The target was MIF-like protein mif-3 from Caenorhabditis elegans. Its site was largely helical, with H24, V28, M29 and the loop residue K30 on one side and a stretch from V65 to E80 on the other. That stretch combined the nonpolar V65, P68, I69, L70 and V76 with the acidic E72 and E73.

The target sequence was: MPVIKVQTNVKKVSDGFEVRLAIHMAKVMKRPESQIFVSLDMNSRMTRGQLTDPLAVLDVTSSTVLTPILTEEYTVALCEFFSQELALDSDAVLINYRSLSPELIGFNGHILTENRPFISTDRARFIIGVLGIAFLAFLLQFLKYI

The starting binder was an antibody Fv: VH: QVQLQESGPGLVKPSETLSLTCTVSGFSLSIHSVHWVRQAPGKGLEWLGVIYGSGTTRYNTPFTSRLTISVDTSKNQFSLKLSSVTAADTAVYYCARLDQGYFDHWGQGTLVTVSS VL: EIVLTQSPDFQSVTPKEKVTITCRASQSVYNFLHWYQQKPDQSPKLLIKHATELVSGIPSRFSGSGSGTDFTLTINSLEAEDAATYYCQQSYDYPITFGQGTKLEIK

Modelled complex:
Amino acid sequence: MPVIKVQTNVKKVSDGFEVRLAIHMAKVMKRPESQIFVSLDMNSRMTRGQLTDPLAVLDVTSSTVLTPILTEEYTVALCEFFSQELALDSDAVLINYRSLSPELIGFNGHILTENRPFISTDRARFIIGVLGIAFLAFLLQFLKYI
Amino acid sequence: QVQLQESGPGLVKPSETLSLTCTVSGFSLSIHSVHWVRQAPGKGLEWLGVIYGSGTTRYNTPFTSRLTISVDTSKNQFSLKLSSVTAADTAVYYCARLDQGYFDHWGQGTLVTVSS
Amino acid sequence: EIVLTQSPDFQSVTPKEKVTITCRASQSVYNFLHWYQQKPDQSPKLLIKHATELVSGIPSRFSGSGSGTDFTLTINSLEAEDAATYYCQQSYDYPITFGQGTKLEIK
Repeated sequence: MPVIKVQTNVKKVSDGFEVRLAIHMAKVMKRPESQIFVSLDMNSRMTRGQLTDPLAVLDVTSSTVLTPILTEEYTVALCEFFSQELALDSDAVLINYRSLSPELIGFNGHILTENRPFISTDRARFIIGVLGIAFLAFLLQFLKYI
Repeated sequence: QVQLQESGPGLVKPSETLSLTCTVSGFSLSIHSVHWVRQAPGKGLEWLGVIYGSGTTRYNTPFTSRLTISVDTSKNQFSLKLSSVTAADTAVYYCARLDQGYFDHWGQGTLVTVSS
Repeated sequence: EIVLTQSPDFQSVTPKEKVTITCRASQSVYNFLHWYQQKPDQSPKLLIKHATELVSGIPSRFSGSGSGTDFTLTINSLEAEDAATYYCQQSYDYPITFGQGTKLEIK
């Protein structure tokens, strides 16, 4: 469950920014959009050293191990998004990455179990889980396990 | 369709600069990166480096003084230049797309021979 | 630099046999290890991603296991078309590195 927290002193952000960021990063991280949580905190008093120019600080938390190679790719994708959406140059975007073990993340009333791709978040599987069809769907359609 | 294709001269003289181009299509450079990998005849695969759309480069340590990788995003073209080549630089050169740490698509490769 | 050491370097194998190839990393790479098949005069082909995930379109006789430092590629019933060189690759840290390769031949 990736979580992207955005803090910025940019004064005007178009409606739907959070959803567009979630969609973009779902493609980049190869995760379902429903697994990407985004929050935006505007109107912050922020500096970069002595400069008060527009900037953004991001906290990106993931339930998977983050590596230098993955974070380089995520950084490029995030900086491009913030350039297009907020007109921020890459030197105005600071990103903090954090990795949390699944047992340290609570969702849907319980902690996450081992790193299994999106098996627990498939909305169609929730809807039919009361019927025996959920067992068949688990055998046939849950990512790569078939 | 994801496509990668290497091009360039197949023969380079010792001490000169090897220059290759990789032309790509069918994917976003904001989502995927393109890397250079080579393989000497009868030998294993060796990662050379990458340039990201931001202009950030990463080079494998033995090549940091000789390797320049660049990108022209308007043409979807990557350039590799390796200076001061020797016979040890004779190899098949690949460009390959990285996705989540693995190379899921490769060019066909182009053989570059360093010979007098 | 993370060194990947494959074993064996070479193996001659009878069709329908089970084949195992190992890859050992000089430090933990977690599950950021991938396997490739390369036939003569062809580009490498991705078989297994993230240690255990079979790539779509790859025959189910191929499987991967392991995590951390010790990894195994298994071909459960070797077919003649599986004669190739196999490479492991780590993506945990720069530089990206490959194992030295394991060449499989058919008896």

Binder residues carry H: or L: for the heavy or light chain and are numbered sequentially along each chain, while target residues have no prefix. All structures and binding effects were computational predictions, and none was measured experimentally.

The first candidate, H:Q100→L, replaced a CDR-H3 glutamine that hydrogen-bonded to the V28 backbone and lay against M29 and K30. The variant and the starting design were predicted to bind about equally, so the start remained the running best. Leucine kept the M29 and K30 contacts without the hydrogen bond, which suggested that this bond was dispensable here.

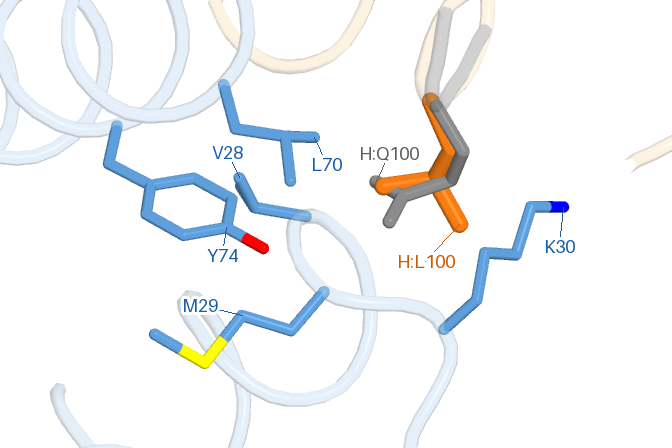
H:Q100→L is shown with the old side chain in gray, the new one in orange, and target residues including V28, M29 and K30 in blue. In every panel, a dashed line is a polar contact in that particular model; some don't hold up in repeat predictions, and the text doesn't count them.

H:Y52→K replaced a CDR-H2 tyrosine that rested on E72, E73 and V76. The change produced weaker predicted binding. Lysine touched E72 and formed a salt bridge with E73, but it left V76, and H:S33 lost its hydrogen bond to E73. A complementary charge apparently could not replace a broad ring lying across this helix.

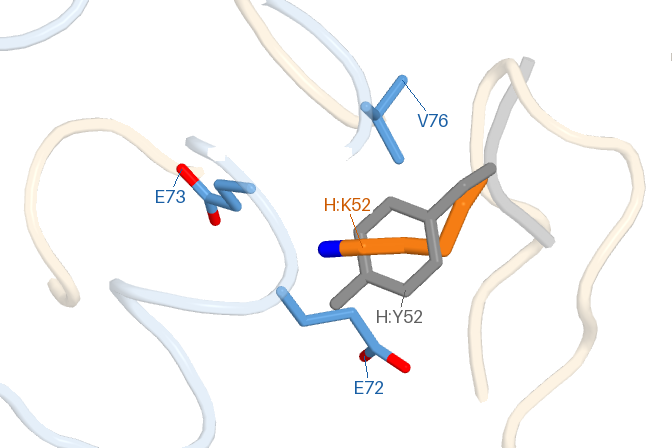
H:Y52→K is shown beside E72, E73 and V76.

Next came H:S30→I + L:Y30→W + L:F32→H + L:Y92→V. H:S30 grazed H24, A77 and E80; L:Y30 touched V65; L:F32 covered V65, T67 and L70; and L:Y92 met T67. The modelled interaction kept roughly the strength of the running best, which stayed in place. Isoleucine reached E80, tryptophan retained V65, and histidine and valine, both touching T67, hydrogen-bonded to the V65 and I69 backbones respectively. These gains may have offset the loss of L70.

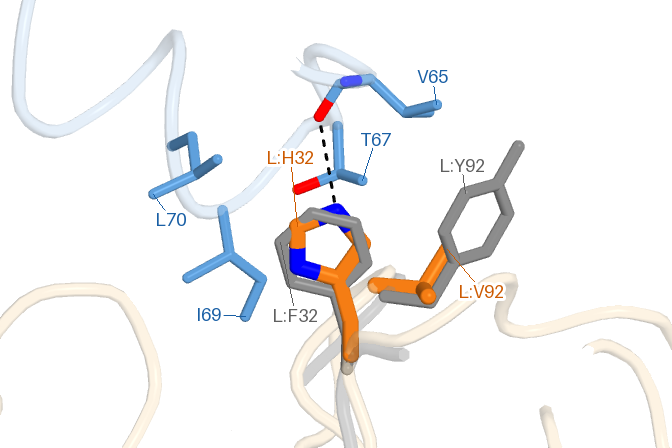
L:F32→H + L:Y92→V is shown with V65, T67, I69 and L70.

H:Q100→M + L:E53→D altered the glutamine beside V28, M29 and K30, along with a CDR-L2 residue that had no lasting target contact. Judged against the running best, the pair conferred essentially no change in predicted binding and was not kept. Methionine lay against K30 and L70, perhaps trading the hydrogen bond for nonpolar contact, while the aspartate remained unengaged.

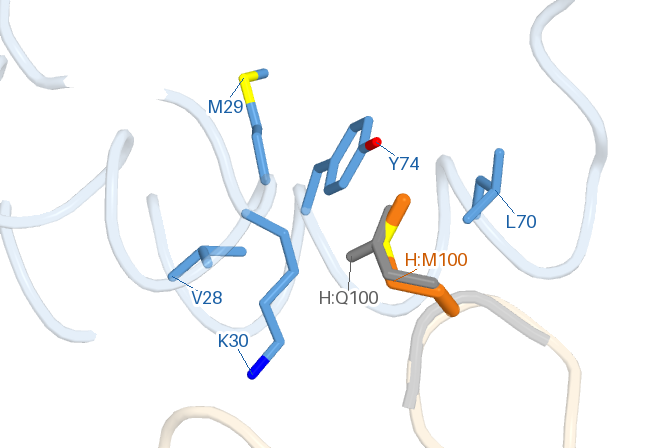
H:Q100→M is shown near V28, M29, K30 and L70.

In H:T57→K + H:L98→Q + H:Q100→L + L:Y92→G, the same glutamine changed alongside H:T57, which had no stable contact, H:L98, which brushed I69 and E73, and L:Y92, which touched T67. This variant and the running best were computed to bind alike, and nothing was carried forward. H:L100 met K30 and L70 and bonded through its backbone to E73, possibly balancing looser contact at L:G92 and the lost bond from H:S33 to E73.

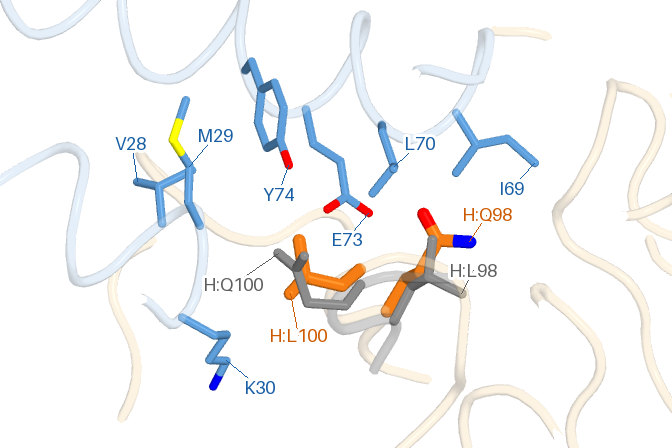
H:Q100→L + H:L98→Q is shown with K30, I69, L70 and E73.

H:Y52→W enlarged the ring over E72, E73 and V76. It produced tighter predicted binding and became the running best. Tryptophan touched the same residues, probably covering V76 and the glutamates' aliphatic stems more fully. Elsewhere, H:Y102 gained a hydrogen bond to K30 and L:Y92 reached P68, although L:K49 came near the like-charged K30.

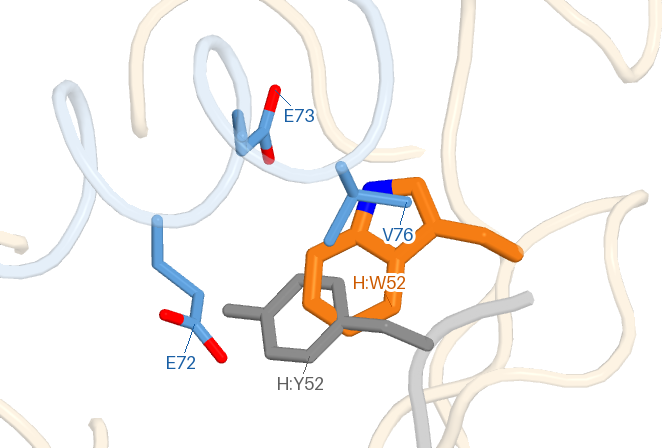
H:Y52→W is shown against E72, E73 and V76.

H:D99→Y + L:F32→W + L:D93→V + L:I96→V changed, in order, the salt-bridge partner of K30, the ring on V65, T67 and L70, and the residues touching P68 and I69. The predicted interaction lost a great deal of strength against the running best. The binder could not be placed reliably, so no new contacts could be read. Losing the salt bridge was one plausible cause, but no change was isolated.

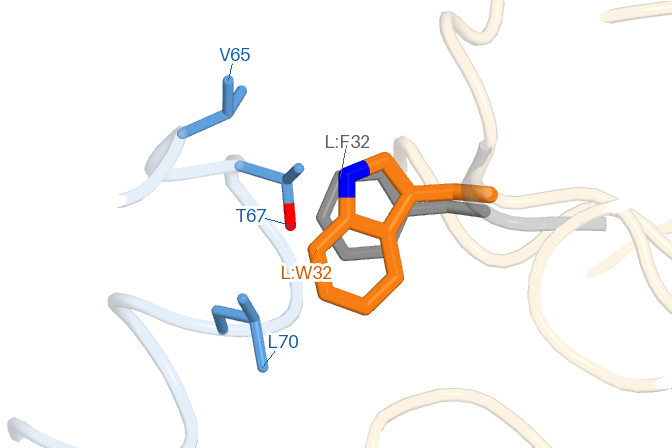
L:F32→W is shown with V65, T67 and L70.

H:D99→E + L:Y92→F lengthened the acid paired with K30 and removed the hydroxyl from the CDR-L3 ring on T67 and P68. Judged against the running best, the pair conferred improved predicted binding, and both changes were carried forward. Glutamate kept the salt bridge, phenylalanine kept T67, and H:Q100 gained a hydrogen bond to Y74. The longer acid may have let CDR-H3 settle more favorably, though either change could have been responsible.

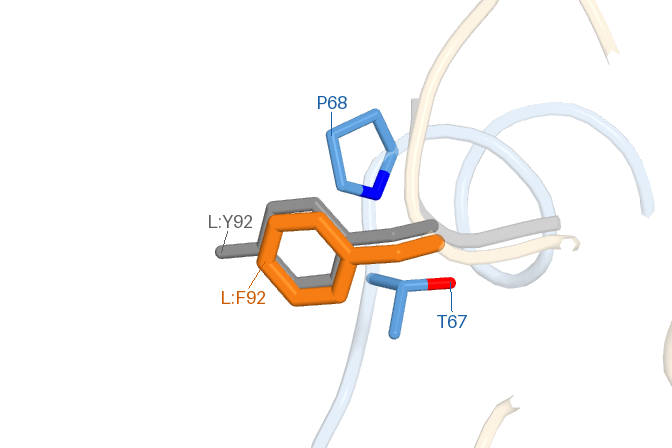
L:Y92→F is shown beside T67 and P68.

H:S30→R replaced a CDR-H1 serine that only skimmed H24, V28, A77 and E80. Compared with the running best, the variant was predicted to bind slightly more weakly. Arginine hydrogen-bonded to Q84, but H:Q100 lost its contact with M29 and its bond to Y74. A gain at the rim seemed to come at a small cost nearer the center.

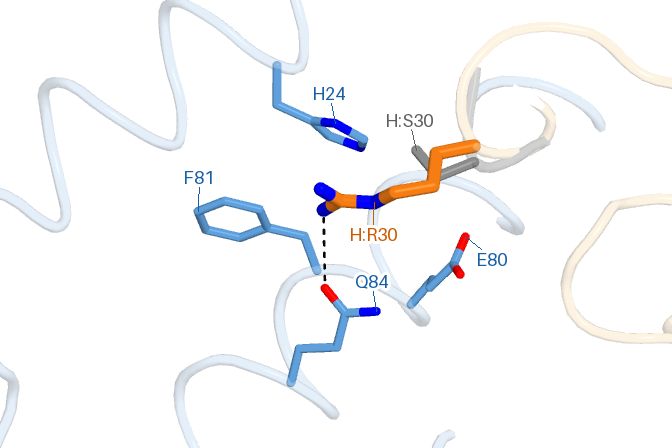
H:S30→R is shown with H24, E80, F81 and Q84.

H:Q100→L was then tried on the running best, whose glutamine bonded to Y74 as well as the V28 backbone and touched M29 and K30. Here it produced weaker computed binding. Leucine retained M29 and K30 but made neither hydrogen bond, and H:E99 fitted less closely against K30. The added Y74 bond may explain why a formerly neutral change now carried a cost.

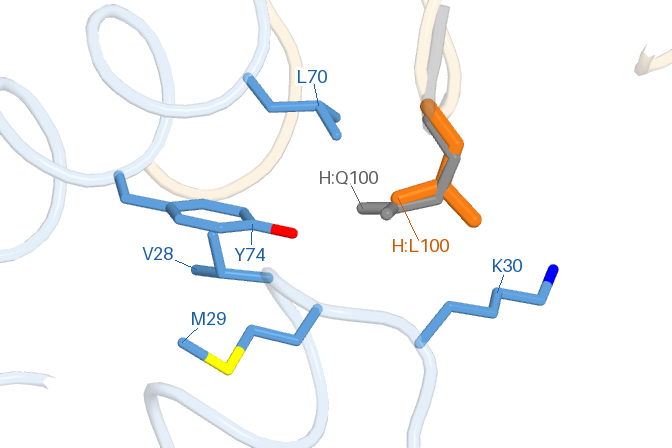
H:Q100→L is shown with V28, M29, K30 and Y74.

H:W52→D + H:E99→Y + L:Y30→F + L:Y94→W changed the tryptophan on E72, E73 and V76, which by now also hydrogen-bonded to E73, the acid paired with K30, the ring on V65, and the ring on I69 and E72. The modelled interaction fell far below the strength of the running best, and no dependable binding geometry emerged. Aspartate would probably be repelled by E72 and E73, and tyrosine again removed the charge facing K30.

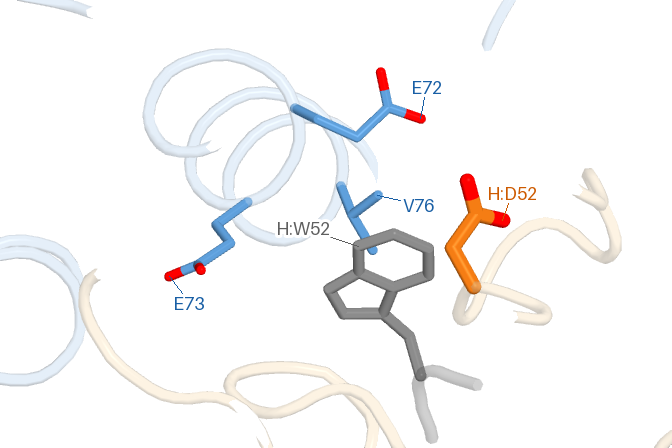
H:W52→D is shown beside E72, E73 and V76.

H:S30→N + H:T56→I + H:E99→D + H:Q100→L altered the rim serine, a threonine that grazed V76, and the CDR-H3 pair that between them held V28, M29, K30 and Y74. Judged against the running best, the set conferred greatly diminished predicted binding. Isoleucine rested on V76, but the binder had shifted: H:D99 paired with R123 instead of K30, and H:L100 met K30 and R125. These contacts presumably reflected a poorer fit, which could not be traced to one change.

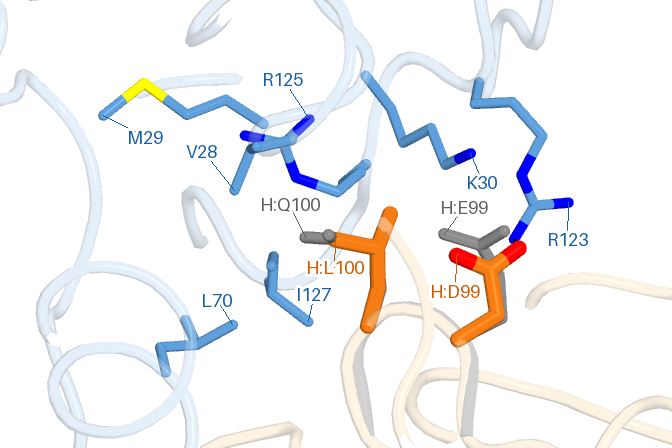
H:Q100→L + H:E99→D is shown near K30, R123 and R125, with the old binder superimposed on the new pose.

H:L29→I + H:Q100→L joined a CDR-H1 position without lasting target contact to the glutamine that bonded to V28 and Y74. The variant was expected to bind more weakly than the running best. H:I29 stayed unengaged, H:L100 touched only K30, and L:Y30 left V65. As with the single change, losing the glutamine's hydrogen bonds was the likely cost.

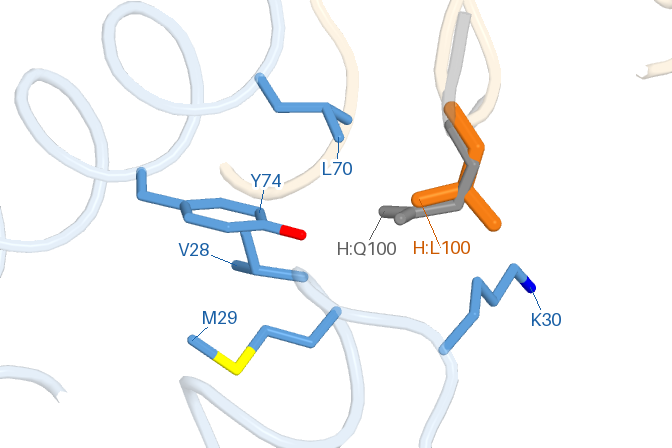
H:Q100→L is shown among V28, M29, K30, L70 and Y74.

H:L29→I + H:S54→N + H:L98→G + H:Q100→L repeated those changes and added two, at a serine that brushed V76 and a leucine that lay against E73. The combination produced tighter predicted binding and became the running best. H:G98 made no stable contact, H:L100 now lay on L70 and E73, and H:N54 only grazed V76 and E80. L:F92 gained P68 and a backbone hydrogen bond with I69, while H:S33 lost its bond to E73. The difference from the preceding candidate lay in the two additions; plausibly, glycine gave CDR-H3 the room or flexibility to seat H:L100 differently, although the asparagine may also have contributed.

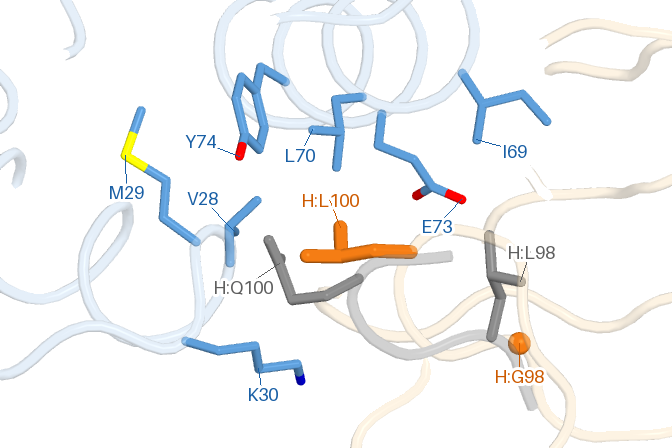
H:Q100→L + H:L98→G is shown with K30, I69, L70 and E73.

H:H32→S + L:F32→L replaced a histidine in faint contact with K30 and the CDR-L1 ring spanning V65, T67 and L70. The predicted interaction lost a little strength against the running best. Serine had no lasting contact and leucine kept only T67, so reduced nonpolar coverage was a likely cause.

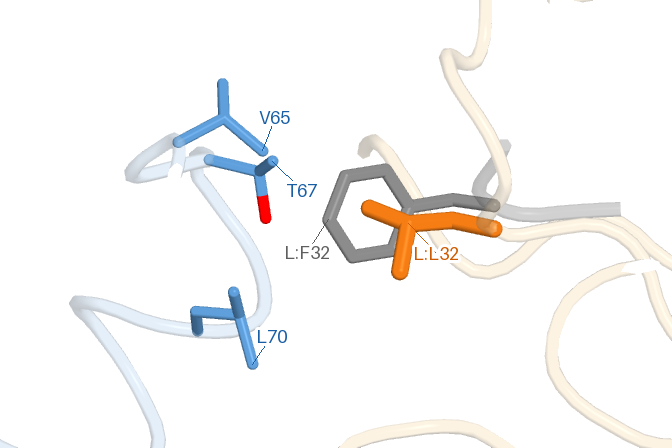
L:F32→L is shown with V65, T67 and L70.

H:E99→D + L:F92→L shortened the acid paired with K30 and replaced the ring on T67 and P68. Judged against the running best, the pair conferred diminished predicted binding. Aspartate kept the salt bridge but sat close to the like-charged E73, while leucine retained T67 and the I69 backbone bond but lost P68. Either effect might have outweighed contacts regained elsewhere, including the bond from H:S33 to E73.

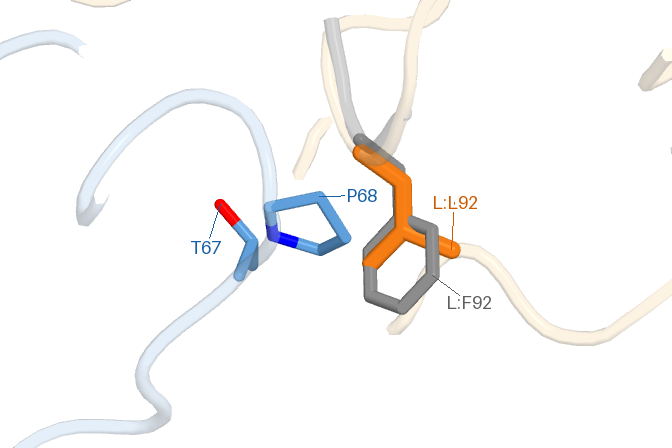
L:F92→L is shown beside T67 and P68.

L:F32→L alone replaced the ring on V65, T67 and L70. The variant was computed to bind slightly more weakly than the running best. Leucine again reached only T67, suggesting that the ring's breadth mattered and that this change could account for the earlier decline alongside H:H32→S.

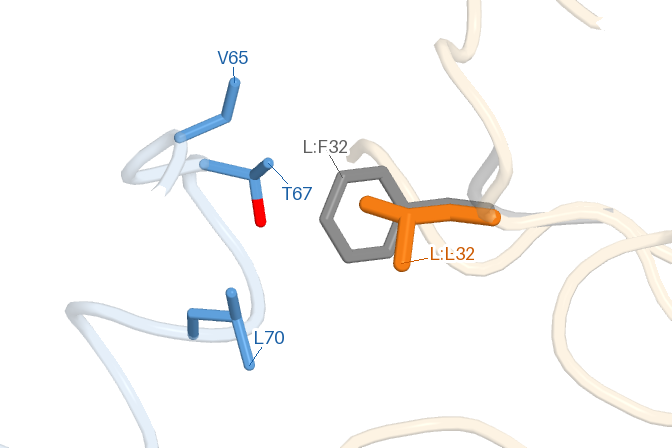
L:F32→L is shown near V65, T67 and L70.

The best design overall carried H:L29→I + H:Y52→W + H:S54→N + H:L98→G + H:D99→E + H:Q100→L + L:Y92→F. It was predicted to bind far better than the start, with a confidently modelled interface.

Its sequence was: VH: QVQLQESGPGLVKPSETLSLTCTVSGFSISIHSVHWVRQAPGKGLEWLGVIWGNGTTRYNTPFTSRLTISVDTSKNQFSLKLSSVTAADTAVYYCARGELGYFDHWGQGTLVTVSS VL: EIVLTQSPDFQSVTPKEKVTITCRASQSVYNFLHWYQQKPDQSPKLLIKHATELVSGIPSRFSGSGSGTDFTLTINSLEAEDAATYYCQQSFDYPITFGQGTKLEIK

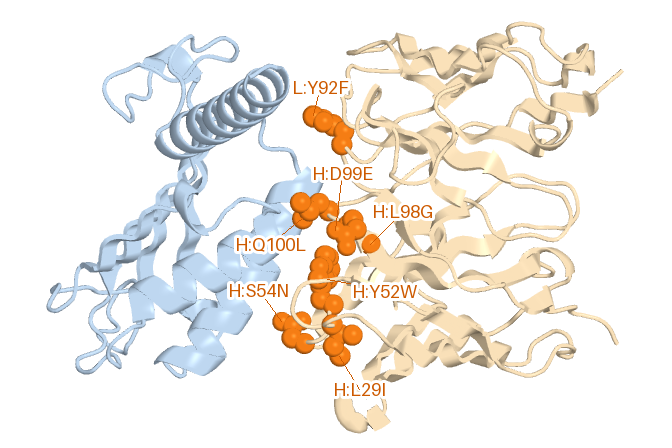
The whole final complex is shown with the target in pale blue, the binder in pale orange, and side chains that differ from the start as orange spheres.

In the heavy chain, the predictions favored a large aromatic residue at position 52, with tryptophan best of those tried, across E72, E73 and V76. Beside it, H:R58 paired with E72 and H:T56 touched V76. They also favored an acid at position 99 facing K30, probably glutamate, though that position never changed alone. Glutamine suited position 100 when it bonded to both V28 and Y74, whereas leucine came out ahead only in the company of H:G98 and H:N54, where it lay on L70 and E73.

In the light chain, the predictions favored aromatic cover from V65 to L70, supplied by L:Y30, L:F32, L:F92 and L:Y94, with L:D93 on P68 and L:I96 on I69. They disfavored leucine in place of L:F32 and arginine in place of H:S30, both mildly, and a charged residue in place of H:W52 more plainly. The largest predicted losses came from combinations that removed the acid facing K30 or drew it away from that lysine.